The target surface covered by this nanobody centers on exposed β-strands, with loops and a stretch of helix alongside. It mixes hydrophobic side chains with charged ones and offers backbone groups for hydrogen bonding. It belongs to a ubiquitin-like domain-containing protein from Erythranthe guttata. Every structure and binding effect described here was computed rather than measured.

Target sequence: MAAAGAQRVKEEKSEIIILNIQYNETGGQKYSFSTFTDVPLKEIFRKFCNNQDLIYGSIRFMIDGDRIRETQTPRDLKLEDGDLIDAFNDQIGGGCW

Starting nanobody: QVQLQESGGGLVQAGGSLRLSCAASGTIFPDDIMGWYRQAPGKERELVAGIFDTTSRYYADSVKGRFTISRDNAKNTVYLQMNSLKPEDTAVYYCAVVTVVGIPNPPPKNYWGQGTQVTVSS

Modelled complex:
Amino acid sequence: MAAAGAQRVKEEKSEIIILNIQYNETGGQKYSFSTFTDVPLKEIFRKFCNNQDLIYGSIRFMIDGDRIRETQTPRDLKLEDGDLIDAFNDQIGGGCW
Amino acid sequence: QVQLQESGGGLVQAGGSLRLSCAASGTIFPDDIMGWYRQAPGKERELVAGIFDTTSRYYADSVKGRFTISRDNAKNTVYLQMNSLKPEDTAVYYCAVVTVVGIPNPPPKNYWGQGTQVTVSS
């Protein structure tokens, strides 16, 4: 059994994760959000859009060049604390189309 | 500083109901994300339910239709109504609050309760 202070098991999982969203329209400023690792990212994306007075459907969210689907969770994408999500205006426009 | 206190756990027969409460002391904003996790013996902790705003809720597939999360902002309290309980629901249930952190980026304000035991006898 590991001695006091050893934390091997804790390194594997985090129930809560901190993610950064960078929105090019604000000069690249990063906005930090905490969320549950098993909850779809759309919940944080909705909060980001509301905080920035943006229409949720008008923003594309990307990581490593790939669009994030709204049903994906941080665990699905194997995200780690501090990971960066890029936000761009969608060319189709905000949900009206 | 926020402190969370769970209550309402206990022993109940299968098919029964329990209502868990999580009272928060300190400042909690209406936009803060609140949720319930559970951990059964020998299993990993799993998110059971989360509440994100007035209309947005998350439920694990294993509890959909049986559990309902709700929030009373006037009392700084979140509830988990657990109906049609099964022995598989036996676990320690933990309340959590997850805050939005702006820039400059201070450490996230993530708060956990000490847990309340729920035991469902067959």
């Amino acid at each position: 059994m590991a001695a006091a202070g050893a934390q091997r098991v804790k390194e594997e999982k985090s129930e809560i994760i901190i993610l950064n969203i960078q929105y090019n329209e604000t000069g690249g400023q990063k906005y930090s959000f905490s969320t549950f690792t098993d909850v779809p990212l759309k919940e944080i994306f909705r909060k980001f859009c509301n905080n920035q007075d943006l229409i949720y459907g008008s923003i594309r969210f990307m990581i490593d060049g790939d669009r994030i689907r709204e049903t994906q969770t941080p665990r699905d994408l194997k995200l780690e604390d501090g990971d960066l999500i890029d936000a761009f205006n969608d060319q189709i426009g905000g949900g009206c189309w | 500083q926020v402190q969370l206190q769970e209550s309402g756990g206990g022993l109940v027969q299968a098919g029964g109901s329990l209502r868990l409460s999580c009272a928060a002391s300190g400042t909690i904003f209406p936009d803060d994300i609140m949720g319930w996790y559970r951990q059964a013996p020998g299993k990993e902790r799993e998110l059971v339910a989360g509440i994100f705003d007035t209309t947005s809720r998350y439920y694990a597939d294993s509890v959909k239709g049986r559990f309902t999360i709700s929030r009373d902002n006037a009392k700084n309290t979140v509830y988990l109504q657990m109906n049609s309980l099964k022995p598989e629901d036996t676990a320690v249930y933990y309340c959590a609050v997850v805050t939005v952190v702006g820039i400059p980026n201070p450490p996230p304000k993530n708060y956990w309760g000490q847990g309340t035991q729920v035991t469902v006898s067959s």

Residues are numbered sequentially along each chain, with no antibody numbering scheme. In the starting model, the binder's CDR3 lay along the target strand around S32 and S34, while CDR2 faced target V39, E43 and K47. Substitutions always refer to the binder, and each mutant was built on the current lead, initially the starting nanobody.

## Mutant 1

The model suggested that F52T, V101M and P108L together left affinity about where it was. In CDR2, T52 gave up the phenylalanine's contacts with target V39, E43 and K47. In CDR3, M101 formed a backbone hydrogen bond with target S32, and L108 kept the proline's contact with target I18. Losses and gains may have cancelled, and the lead stayed unchanged.

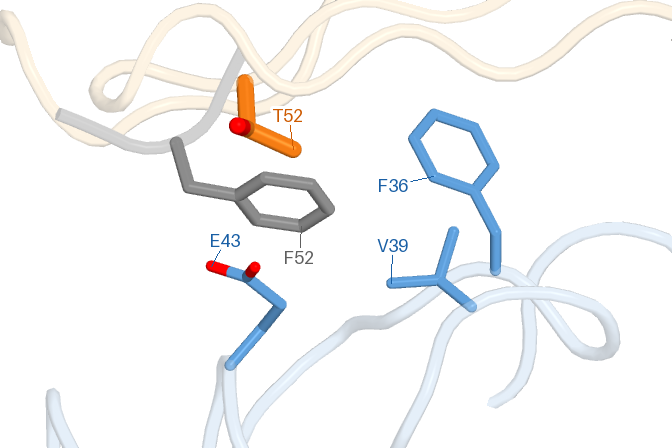
F52T near target F36, V39 and E43, with the old side chain gray, the new one orange and target residues blue. Dashes in these pictures mark polar contacts in a single prediction; the text counts only contacts that most of the models share.

## Mutant 2

The combination of D31Q, S56R and V101S compromised predicted affinity. In the lead, D31 in CDR1 hydrogen-bonded through its backbone to target K47, S56 in CDR2 hydrogen-bonded to target E43, and V101 touched target S32. The mutant could not be placed reliably, so the loss could not be traced to a contact.

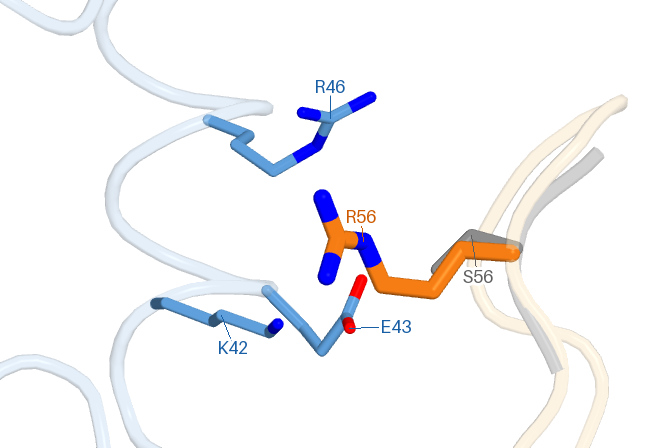
S56R overlaid on the lead's pose, near target K42, E43 and R46.

## Mutant 3

The binder bearing S56R, Y58L, A96D and V98I underperformed the current lead in the prediction. Its position on the target was uncertain. Y58 in CDR2 had rested against target V39 and P40, while A96 and V98 in CDR3 had both met target F36. Putting aspartate's charge against that ring could have been costly, though it was not tested alone.

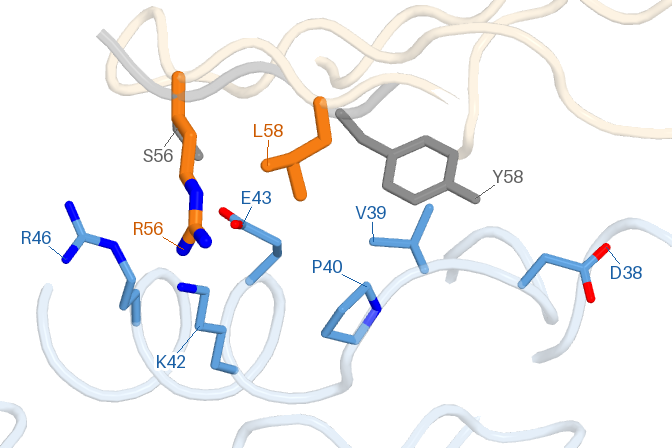
Y58L and S56R overlaid on the lead's pose, near target V39, P40 and E43.

## Mutant 4

Once D53Y, S56R, I103P and N110M were made, the modelled interaction was undermined. No dependable pose emerged. D53 had only grazed target R46, I103 had covered target Q29 to Y31, and N110 had touched target I16. S56R was again present: arginine might seem a natural partner for target E43, but positively charged target K42 and R46 could repel it.

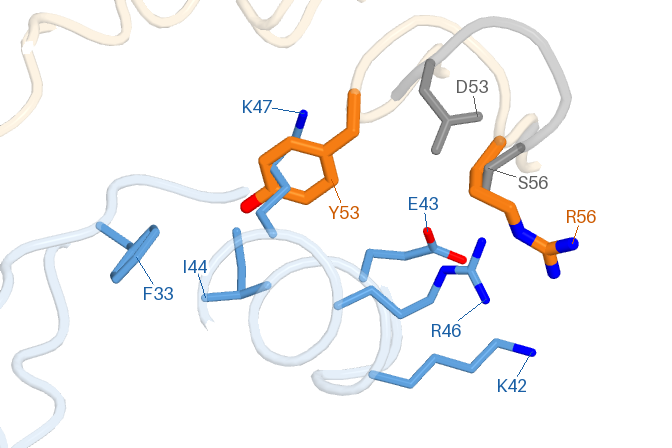
D53Y and S56R overlaid on the lead's pose, near target E43, R46 and K47.

## Mutant 5

With Y58V, T99P and N110R, predicted affinity increased relative to the current lead. The binder shifted, and V58 met target S14 and F36 where the tyrosine had met V39 and P40. P99 kept the backbone hydrogen bond to target S34, and R110 stayed against target I16. A smaller residue at 58 or a stiffer CDR3 may have favored the new seating. All three substitutions were carried forward.

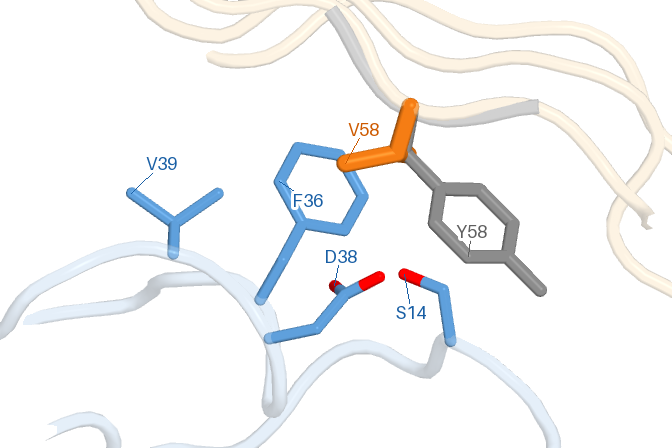
Y58V near target S14, F36, D38 and V39, with the old binder overlaid on the new pose.

## Mutant 6

The model suggested that G50M, F52T, V98Y and G102Q left affinity far lower than before. It gave no trustworthy placement. In the lead, G50 skimmed target F36, F52 lay between that residue and the target helix, V98 touched target I16, and G102 paired its backbone with target S32. Three of these positions grew bulkier, so crowding was plausible.

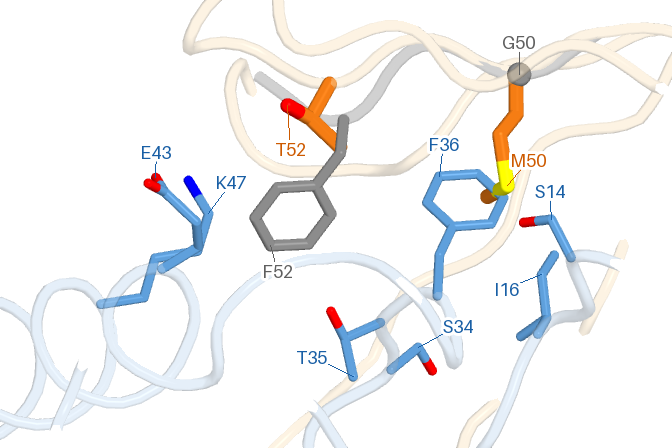
F52T and G50M overlaid on the lead's pose, near target T35, F36, E43 and K47.

## Mutant 7

Together, I33A, G50S and G102F severely compromised predicted affinity. Again the pose was unresolved. I33 in CDR1 had covered target S34, T35 and F36, a reach alanine would struggle to match. The same two glycines had also been replaced, leaving the cause ambiguous.

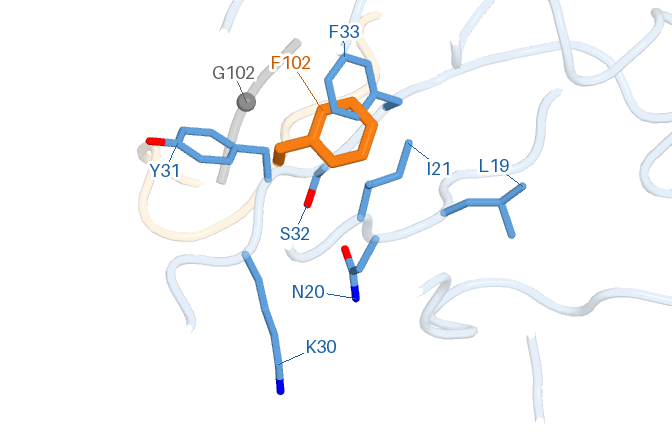
G102F overlaid on the lead's pose, near target Y31, S32 and F33.

## Mutant 8

The binder bearing I33V, V58R and P104K was predicted to underperform the current lead. V33 traded target T35 for I16, and R58 added a salt bridge to target D38. However, K104 abandoned the proline's contacts with target N20, K30 and Y31, and binder V100 lost its backbone bond to target S34. A loosened CDR3 may have outweighed the new charge pair.

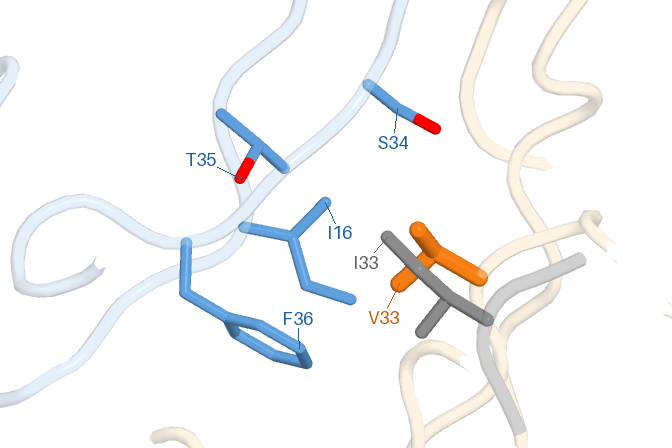
I33V beside target I16, S34, T35 and F36.

## Mutant 9

Once F52T was made on its own, the modelled interaction was greatly strengthened. The phenylalanine had touched target T35, F36, E43, I44 and K47. Threonine kept F36, reached target V39 and hydrogen-bonded to E43, while binder framework residue Y37 gained a hydrogen bond to target E15.

A small polar side chain apparently suited this partly charged spot in the shifted pose. In mutant 1, with a different pose and other accompanying substitutions, T52 had found no lasting partner. This time it entered the lead.

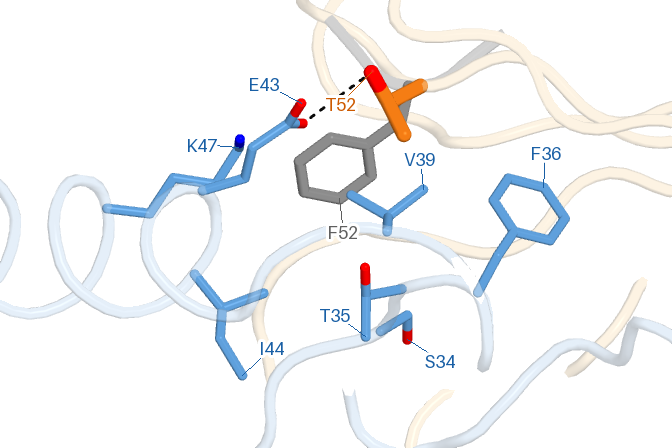
F52T among target F36, V39, E43 and K47.

## Mutant 10

With V100A, V101M, N105P and P108L in CDR3, predicted affinity rose above that of the current lead. A100 let go of target K47 but kept the backbone bond to target S34. M101 extended from target F33 to N51, and L108 added target F33 to the proline's contacts with I18 and S32. P105, like the asparagine, made no lasting contact. Longer hydrophobic side chains may have covered the strand better, and all four substitutions were kept.

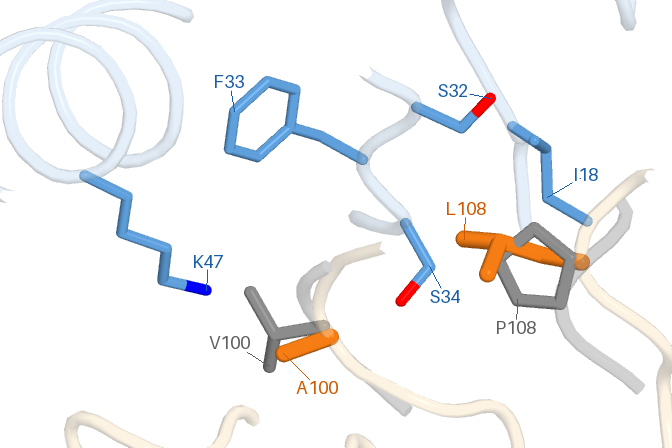
P108L and V100A near target I18, S32, F33, S34 and K47.

## Mutant 11

The model suggested that M34K, D53N, P99T and G102I left affinity much lower than before. N53 replaced a salt bridge to target K47 with a hydrogen bond, while K34, like the methionine, only brushed target F36. T99 and I102 retained their backbone bonds to target S34 and S32, but binder P104 lost target K30 and Y31. Both the missing charge pair and a displaced loop could have contributed.

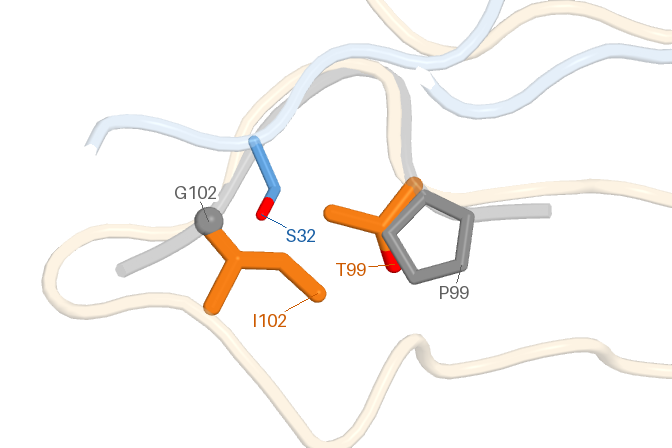
G102I and P99T, shown with target S32.

## Mutant 12

The set T54G, I103P and P104N compromised predicted affinity. G54 in CDR2 lacked the hydrogen bond that threonine had made to target E43. N104 hydrogen-bonded to target N20 and S32, but neither it nor P103 kept contact with target Y31. The new polar bonds apparently did not compensate for what was lost.

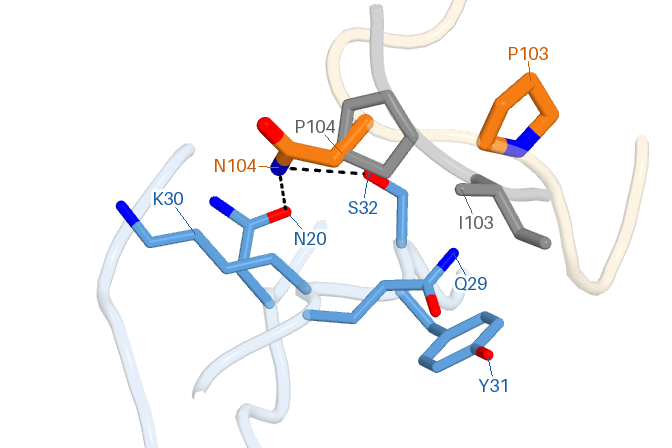
P104N and I103P near target N20, K30, Y31 and S32.

## Mutant 13

The binder bearing S56G, V58A, A100S and M101F performed much like the current lead in the prediction. G56 still bonded to target E43, now through its backbone, and A58 kept target F36 while losing D38. S100 preserved the backbone bond to target S34, and F101 added target Y31 to the methionine's contacts. These positions seemed tolerant of such changes, but the lead was retained.

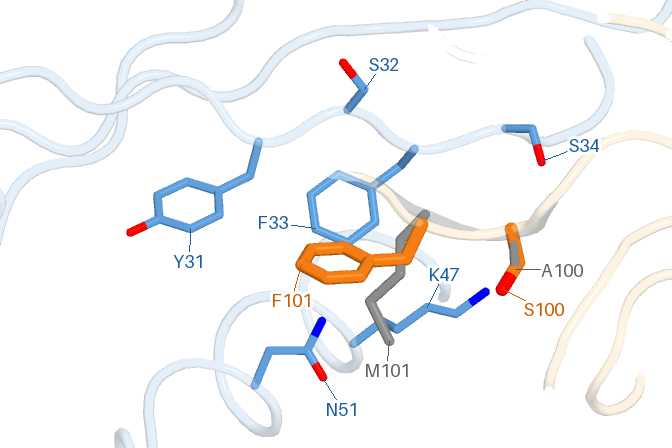
M101F and A100S near target Y31, F33, S34 and N51.

## Mutant 14

Once G50R, G102I, I103V and L108Q were made, the modelled interaction was badly undermined. R50 leaned against target F36 and formed a salt bridge with target D38, but the binder shifted. I102 lost the backbone bond to target S32, V103 hardly reached target Y31, and Q108 left the leucine's patch of target I18, S32 and F33. CDR3 seemed to have lost much of its grip.

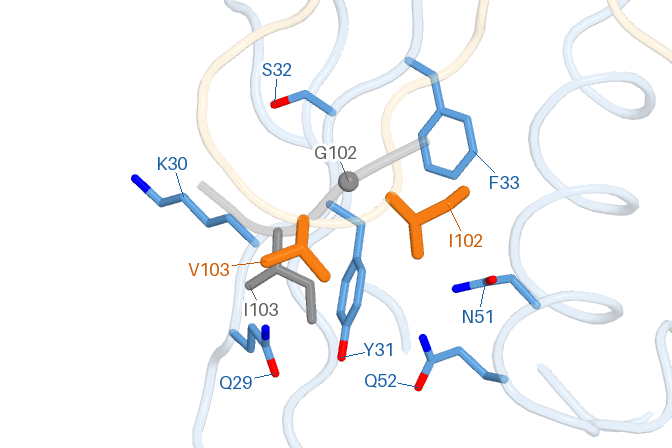
G102I and I103V near target Y31, S32 and F33.

## Mutant 15

With G102V alone, predicted affinity fell far below that of the current lead. Valine preserved the backbone bond to target S32 and even added contact with target I18, although binder V98 lost I18 and binder Y37 lost its packing against target I16. These contacts did not fully explain so large a drop. Glycine may allow a backbone shape or close approach that larger residues cannot, which would fit every replacement tried here.

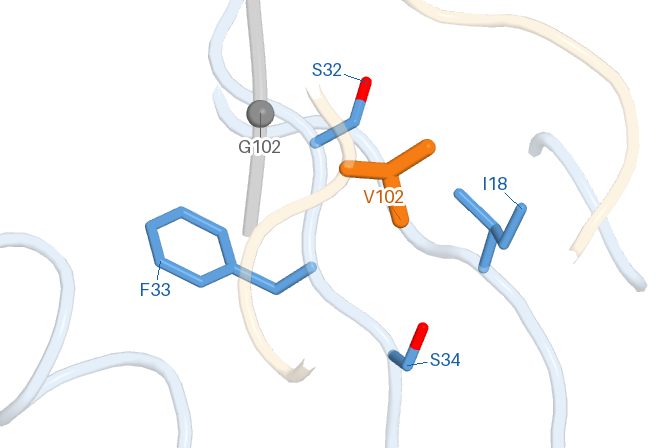
G102V beside target I18, S32, F33 and S34.

## Mutant 16

The model suggested that G50R, P99S and G102T left affinity far lower than before. No credible pose showed whether the backbone bonds from 99 and 102 to target S34 and S32 survived, or how R50 met target F36. Losing G102 might have been enough; G50 was never changed without it.

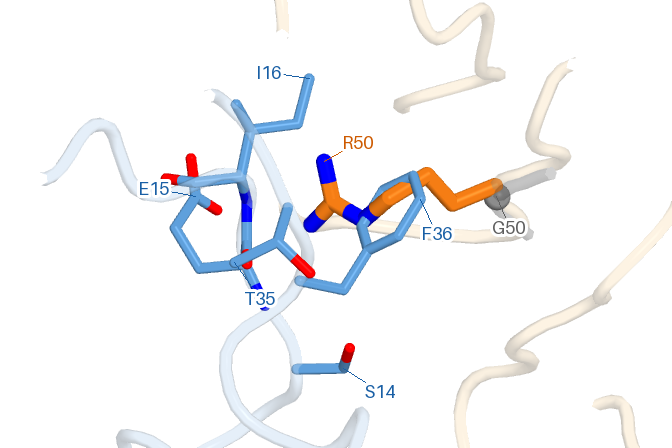
G50R overlaid on the lead's pose, near target I16, T35 and F36.

## What the predictions favor

The best design overall was mutant 10, carrying F52T, Y58V, T99P, V100A, V101M, N105P, P108L and N110R. Its interface was confidently modelled, and it was predicted to bind far better than the starting nanobody.

Final sequence: QVQLQESGGGLVQAGGSLRLSCAASGTIFPDDIMGWYRQAPGKERELVAGITDTTSRVYADSVKGRFTISRDNAKNTVYLQMNSLKPEDTAVYYCAVVPAMGIPPPPLKRYWGQGTQVTVSS

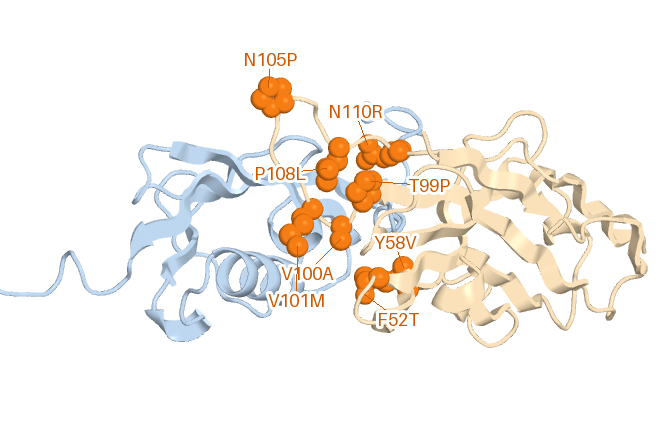
The final complex, with the target pale blue, the binder pale orange and side chains that differ from the start as orange spheres.

The predictions favor a CDR3 that lies close along the target strand, with binder positions 99 and 100 bonding through their backbones to target S34, and a glycine at 102 pairing with target S32. Around these, they favor hydrophobic side chains: binder V98 and L108 over target I18, methionine or phenylalanine at 101 against target F33, and binder I103 and P104 against target Y31. Binder I33, L47 and V58 surround target F36.

Polar partners suit the charged margins. In the final model, binder D53 paired with target K47, R110 with target D81, and Y37 with target E15, while the hydroxyl-bearing T54 and S56 bonded to target E43. In this pose, threonine at 52 was strongly favored over phenylalanine.

The clearest thing to avoid is replacing G102. Arginine at 56, replacements of G50 and changes at 103 or 104 also deserve caution, though each was seen only alongside other substitutions. A new salt bridge to target D38 did not rescue predicted affinity when CDR3 lost its contacts with the strand.